The target is the bacterial flavin prenyltransferase UbiX.

Target sequence: MENKLIVGVSGASGTIYALNLLNKLAKLNIQIDLVISTGAKEVIAHELKKEINLEKLASRVYDNKNLGAAIASGSYLARGMVIAPCSSSSLAKIAHGISDNLLTRAASVCLKENRPLILLIREAPYSRPMLKNMLEAKEAGAIIMPASPSFYNNPENIDDLISSVTERILDLLKIKNKSAKRWRDHD

Starting binder sequence: GRKERRKELAKIALEFKEFQLEQYEELEEEISDDDPGEFELLEEFMEEARAEIEIIREYLANN

All structures and effects described here come from computation, and none has been measured in the laboratory.

## Position 59

With tryptophan in place of the binder's Tyr59, the mutant comes out behind the starting design in the prediction. Either ring, on the binder's second helix, rests against the target's Phe151, and the mutant adds a contact between binder Glu52 and target Tyr152. The contacts do not explain the setback.

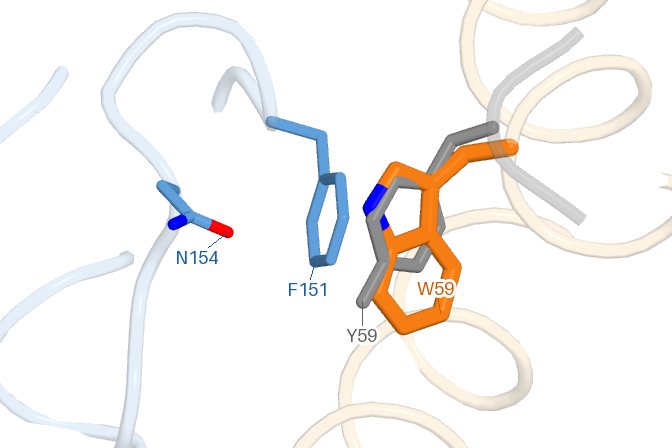
Tryptophan in place of Tyr59 near the target's Phe151 and Asn154, with the old side chain gray, the new one orange and target residues blue. The close-ups each come from a single predicted structure, whose polar contacts are dashed; the discussion ignores those that don't recur across predictions.

## Positions 38, 41 and 59

Asparagine in place of Glu38, phenylalanine in place of Leu41 and histidine in place of Tyr59 make the binder far less likely to bind, by the model. No reliable complex emerges. Glu38 normally forms a salt bridge with the target's Arg128, which neutral asparagine cannot do, while Leu41 nestles against the target's Leu131, Met134 and Leu135. Both sites change along with the ring beside target Phe151, so the blame cannot be divided.

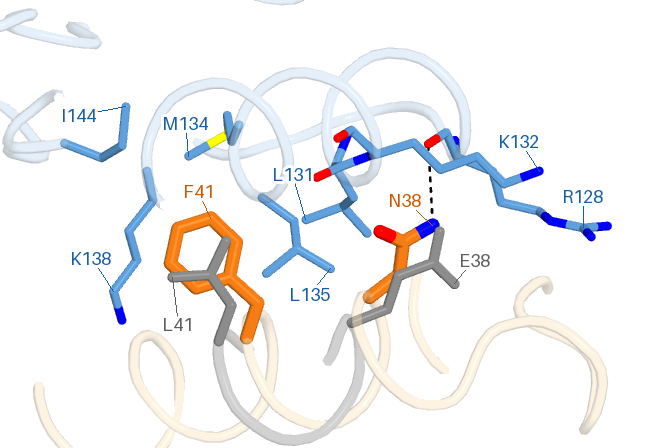
Phenylalanine in place of Leu41 and asparagine in place of Glu38, with the target's Arg128, Leu131, Lys132, Met134 and Leu135.

## Position 44

Methionine in place of Glu44 comes out far behind in the prediction. The glutamate, on the second helix, pairs with the target's Lys138, whereas methionine has no charge to offer. Losing that salt bridge probably contributes, though it may not fully explain why the model can no longer place the binder with confidence.

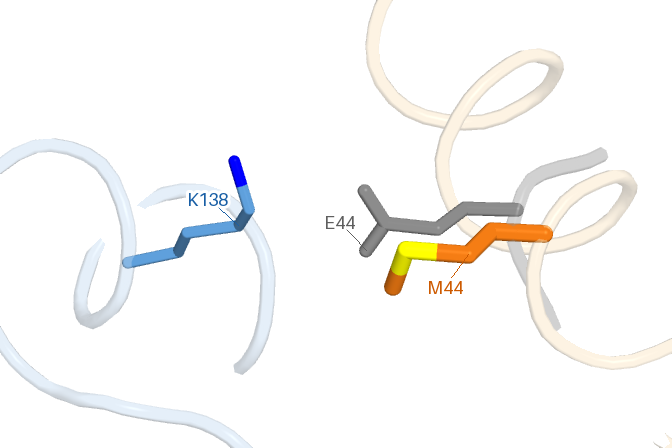
Methionine in place of Glu44, with the target's Lys138.

## Positions 27, 41 and 44

This mutant has tyrosine in place of Leu27, aspartate in place of Leu41 and tryptophan in place of Glu44, and by the model it is much less likely to bind. Its position on the target is uncertain. Leu27, on the first helix, ordinarily fits against the target's Tyr126, Arg128 and Leu131. Crowding there, a charge on the hydrophobic patch under Leu41 and the lost pairing with target Lys138 could each do harm.

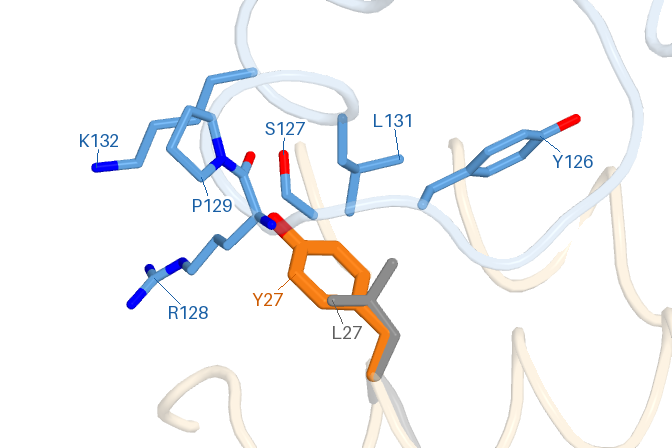
Tyrosine in place of Leu27, laid onto the earlier design's pose, with the target's Tyr126, Arg128 and Leu131.

## Position 9

Glycine in place of Leu9 falls behind in the prediction. From the first helix, the leucine reaches the target's Pro155 through Ile158, as well as Leu161. Glycine keeps no lasting contact with any of them. It has no side chain to cover this surface and also tends to loosen helices, either of which could account for the result.

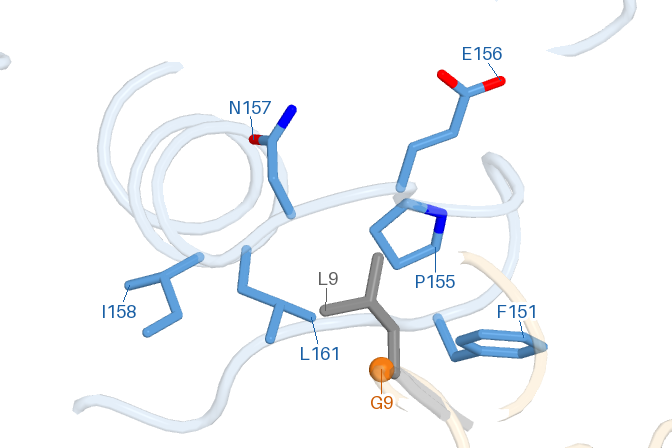
Glycine in place of Leu9, with the target's Pro155, Glu156, Asn157, Ile158 and Leu161.

## Positions 5, 27 and 45

Histidine in place of Arg5, proline in place of Leu27 and glutamine in place of Phe45 leave the mutant far behind in the prediction. No dependable binding arrangement is found. Arg5 has no regular partner in the starting design, but Phe45 lies against the target's Tyr126, Met134 and Pro146, a largely nonpolar surface that glutamine would be expected to suit poorly. Proline may also bend the first helix where it meets the target. These effects cannot be separated here.

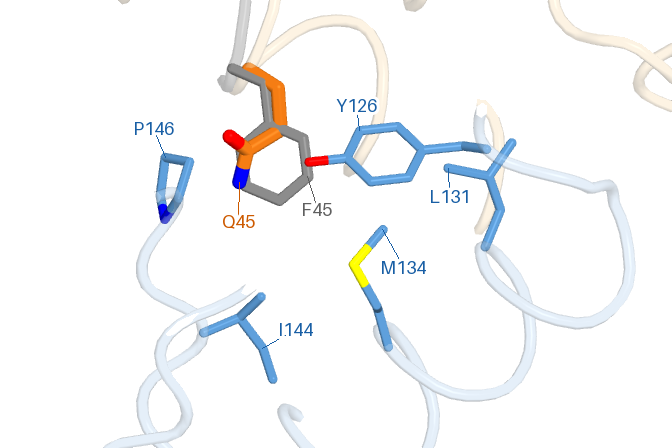
Glutamine in place of Phe45, with the target's Tyr126, Met134 and Pro146.

## Positions 9, 41 and 52

By the model, a binder with proline in place of Leu9, phenylalanine in place of Leu41 and arginine in place of Glu52 is far less likely to bind. It has no trustworthy placement from which to read new contacts. Proline would give up leucine's reach and could break the first helix. Arginine reverses the charge of a residue that hydrogen-bonds to the target's Ser150, and phenylalanine adds bulk beside target Met134. Any combination of these might be responsible.

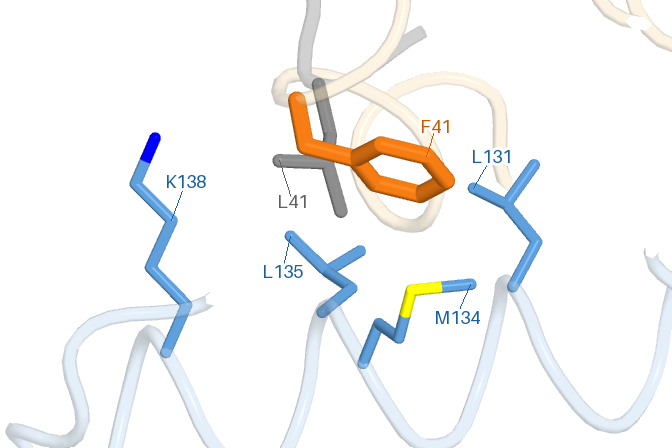
Phenylalanine in place of Leu41, laid onto the earlier design's pose, with the target's Leu131, Met134, Leu135 and Lys138.

## Position 30

Aspartate in place of Glu30 comes out behind in the prediction. This residue, at the end of the first helix, hydrogen-bonds to the target's Arg128 through its own backbone, and the bond survives the change. Far away, binder Leu9 loses touch with target Leu161. The local contacts offer no explanation, although aspartate is generally less at home in a helix.

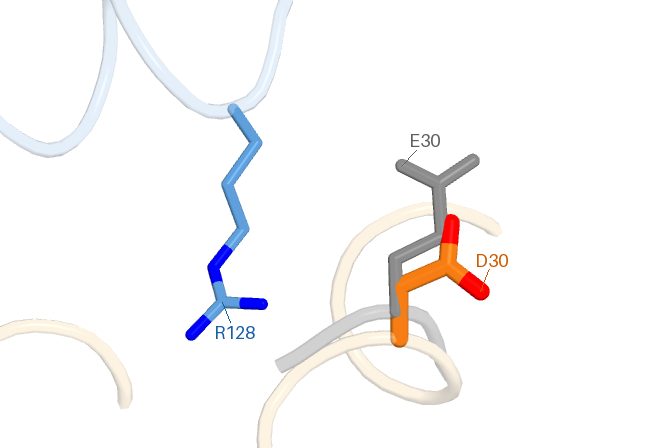
Aspartate in place of Glu30, with the target's Arg128.

## Position 56

Lysine in place of Ile56 makes the mutant much less likely to bind, by the model. The isoleucine, on the second helix, presses against the target's Phe151, as do binder Ala10 and Tyr59. With lysine, the model settles on no convincing complex, which suggests that this hydrophobic cluster accommodates a charge poorly.

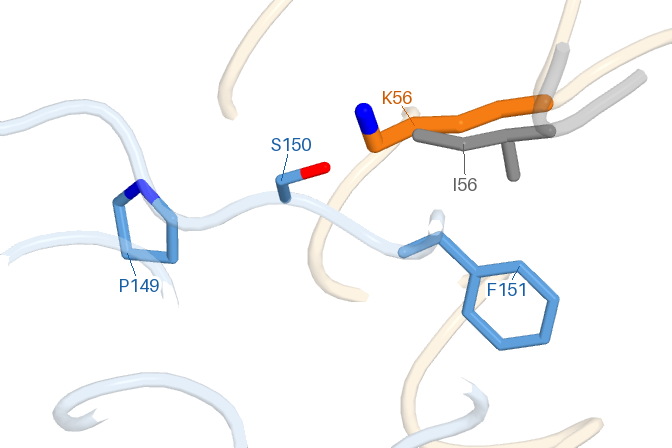
Lysine in place of Ile56, with the target's Pro149, Ser150 and Phe151.

## Positions 13, 41 and 44

Tryptophan in place of Ala13, phenylalanine in place of Leu41 and glutamine in place of Glu44 together come out behind in the prediction. Where alanine has no consistent partner, Trp13 touches the target's Pro149 and Leu161 and hydrogen-bonds to the Pro149 backbone. Phe41 keeps the leucine's partners and adds target Lys138 and Ile144, but Gln44 only grazes Lys138.

The added contacts bring no net benefit, perhaps because the salt bridge is gone. Still, the complex holds together, so neither Phe41 nor the loss of that bridge necessarily undoes it.

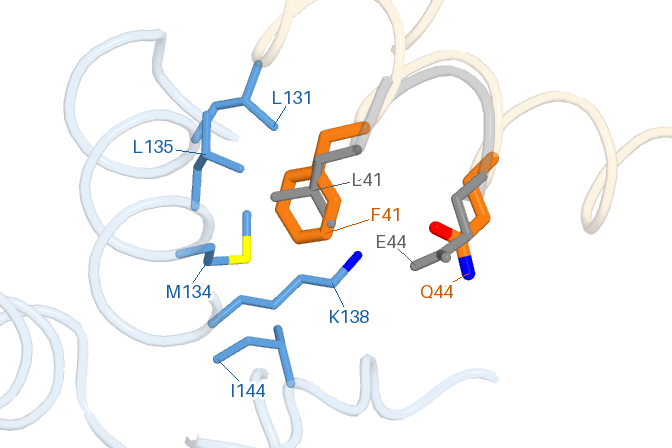
Phenylalanine in place of Leu41 and glutamine in place of Glu44, with the target's Leu131, Met134, Leu135, Lys138 and Ile144.

## Positions 20, 23 and 55

With alanine in place of Gln20, asparagine in place of Gln23 and phenylalanine in place of Ile55, the mutant comes out ahead in the prediction. On the first helix, Ala20 gives up a hydrogen bond to the target's Ser148 and just brushes Ala124. Asn23 stays against target Ala124 and Pro125 and adds a hydrogen bond to the Tyr126 backbone. On the second helix, Phe55 meets both Phe151 and Tyr152 of the target, where isoleucine reaches only Tyr152.

Elsewhere, binder Phe19 gains target Pro125 and Glu52 gains Tyr152, while binder Leu9 and Leu27 lose Leu161 and Leu131, respectively. The new hydrogen bond and broader aromatic contact are plausible benefits, but neither is tested alone. All three changes are carried forward in what is now the best design so far.

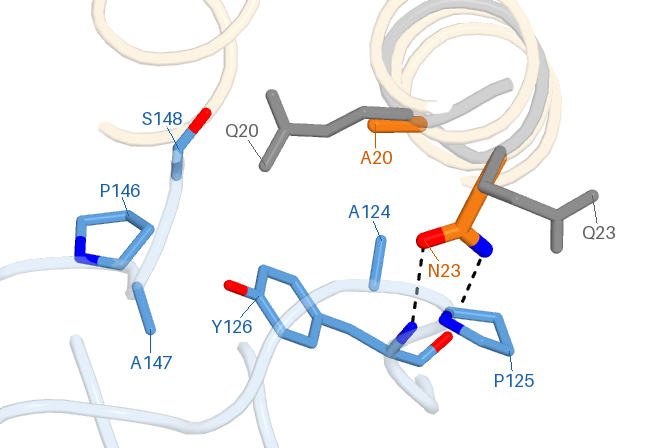
Asparagine in place of Gln23 and alanine in place of Gln20, with the target's Ala124, Pro125, Tyr126 and Ser148.

## Position 42

Valine in place of Leu42 comes out about level with the best design so far in the prediction. Both side chains only skim the target's Leu131 from the second helix, which may be why shortening this one matters little. Binder Leu9 regains target Leu161, but Leu42 is kept.

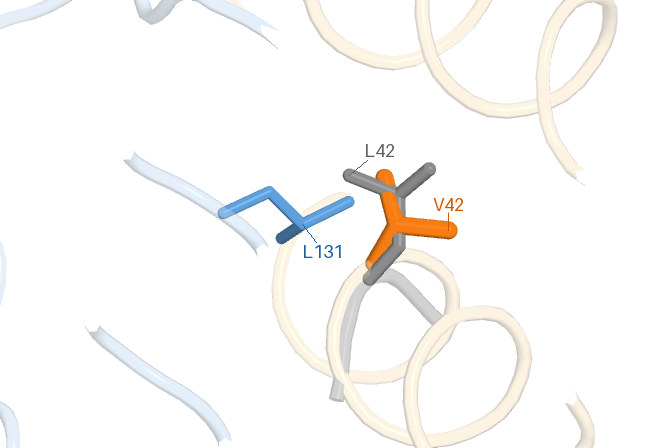
Valine in place of Leu42, with the target's Leu131.

## Positions 38, 44 and 45

A mutant with tyrosine in place of Glu38, arginine in place of Glu44 and tryptophan in place of Phe45 is less likely to bind than the best design so far, by the model. Tyr38 still lies against the target's Lys132 and Leu135 but forms no salt bridge with Arg128. Arg44 loses the pairing with target Lys138, whose charge it now shares. Trp45 reaches only the same partners as phenylalanine, and binder Asn23, Ile31 and Leu41 each shed a contact. The two lost salt bridges are a likely cause, though the changes are not separated.

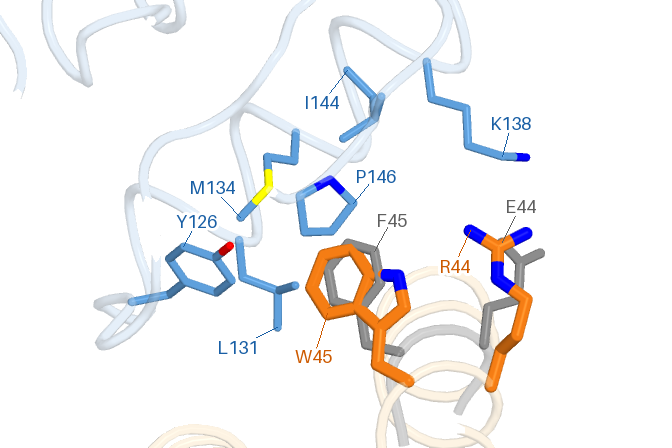
Tryptophan in place of Phe45 and arginine in place of Glu44, with the target's Tyr126, Met134, Lys138 and Pro146.

## Position 19

Lysine in place of Phe19 moves ahead of the best design so far in the prediction. The phenylalanine, on the first helix, touches the target's Ala124 and Pro125, whereas lysine has no stable partner. Other contacts shift: binder Leu9, Phe16 and Leu27 gain target Leu161, Pro149 and Ser127, respectively, while binder Asn23, Ile31 and Phe45 each lose one partner. Removing the ring may let the helix settle differently, but the contacts give no clear reason. Lys19 is carried forward.

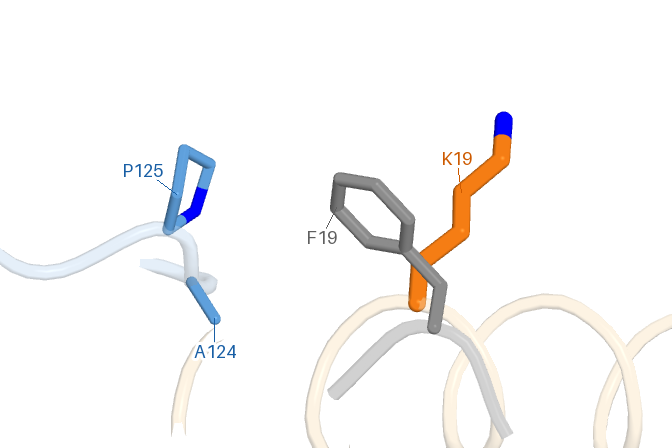
Lysine in place of Phe19, with the target's Ala124 and Pro125.

## Position 6

Glutamine in place of Arg6 is more likely to bind than the best design so far, by the model. Early in the first helix, arginine forms a hydrogen bond with the target's Asn154 and a salt bridge with Glu156. Glutamine trades both for a hydrogen bond to the backbone of target Pro155. The shorter side chain may fit this loop better, and binder Arg2 still supplies a charged partner for Glu156. Gln6 is kept.

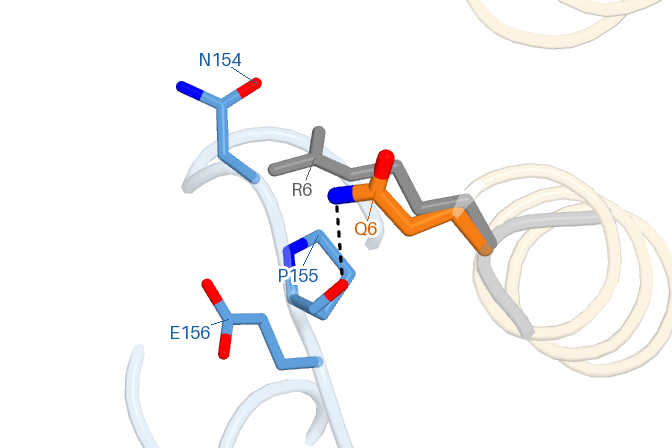
Glutamine in place of Arg6, with the target's Asn154, Pro155 and Glu156.

## What UbiX asks of a binder

The best design overall carries Gln6, Lys19, Ala20, Asn23 and Phe55. It comes out far ahead of the starting design in the prediction, with a confidently modelled interface.

Final binder sequence: GRKERQKELAKIALEFKEKALENYEELEEEISDDDPGEFELLEEFMEEARAEIEFIREYLANN

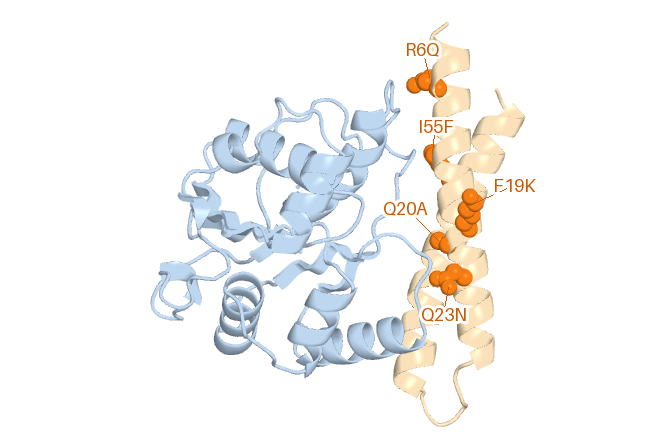
The whole final complex, with the target pale blue, the binder pale orange and the side chains that differ from the start as orange spheres.

The predictions favor hydrophobic side chains around the target's Phe151 and Tyr152, supplied by binder Phe55, Ile56 and Tyr59, with Leu9 covering the nearby stretch from Pro155 to Leu161. Binder Leu27, Leu41 and Phe45 cover a second region, from target Tyr126 to Pro146, although they were changed only in combinations. Acidic residues suit binder positions 44 and, less certainly, 38, opposite the target's Lys138 and Arg128. Neutral amides at 6 and 23 bond to the target's backbone, and lysine is preferred to phenylalanine at 19.

The predictions argue against lysine at 56, glycine at 9, aspartate at 30, tryptophan at 59, replacing Glu44 and, tentatively, proline within the first helix. Larger side chains and additional contacts do not by themselves improve predicted binding.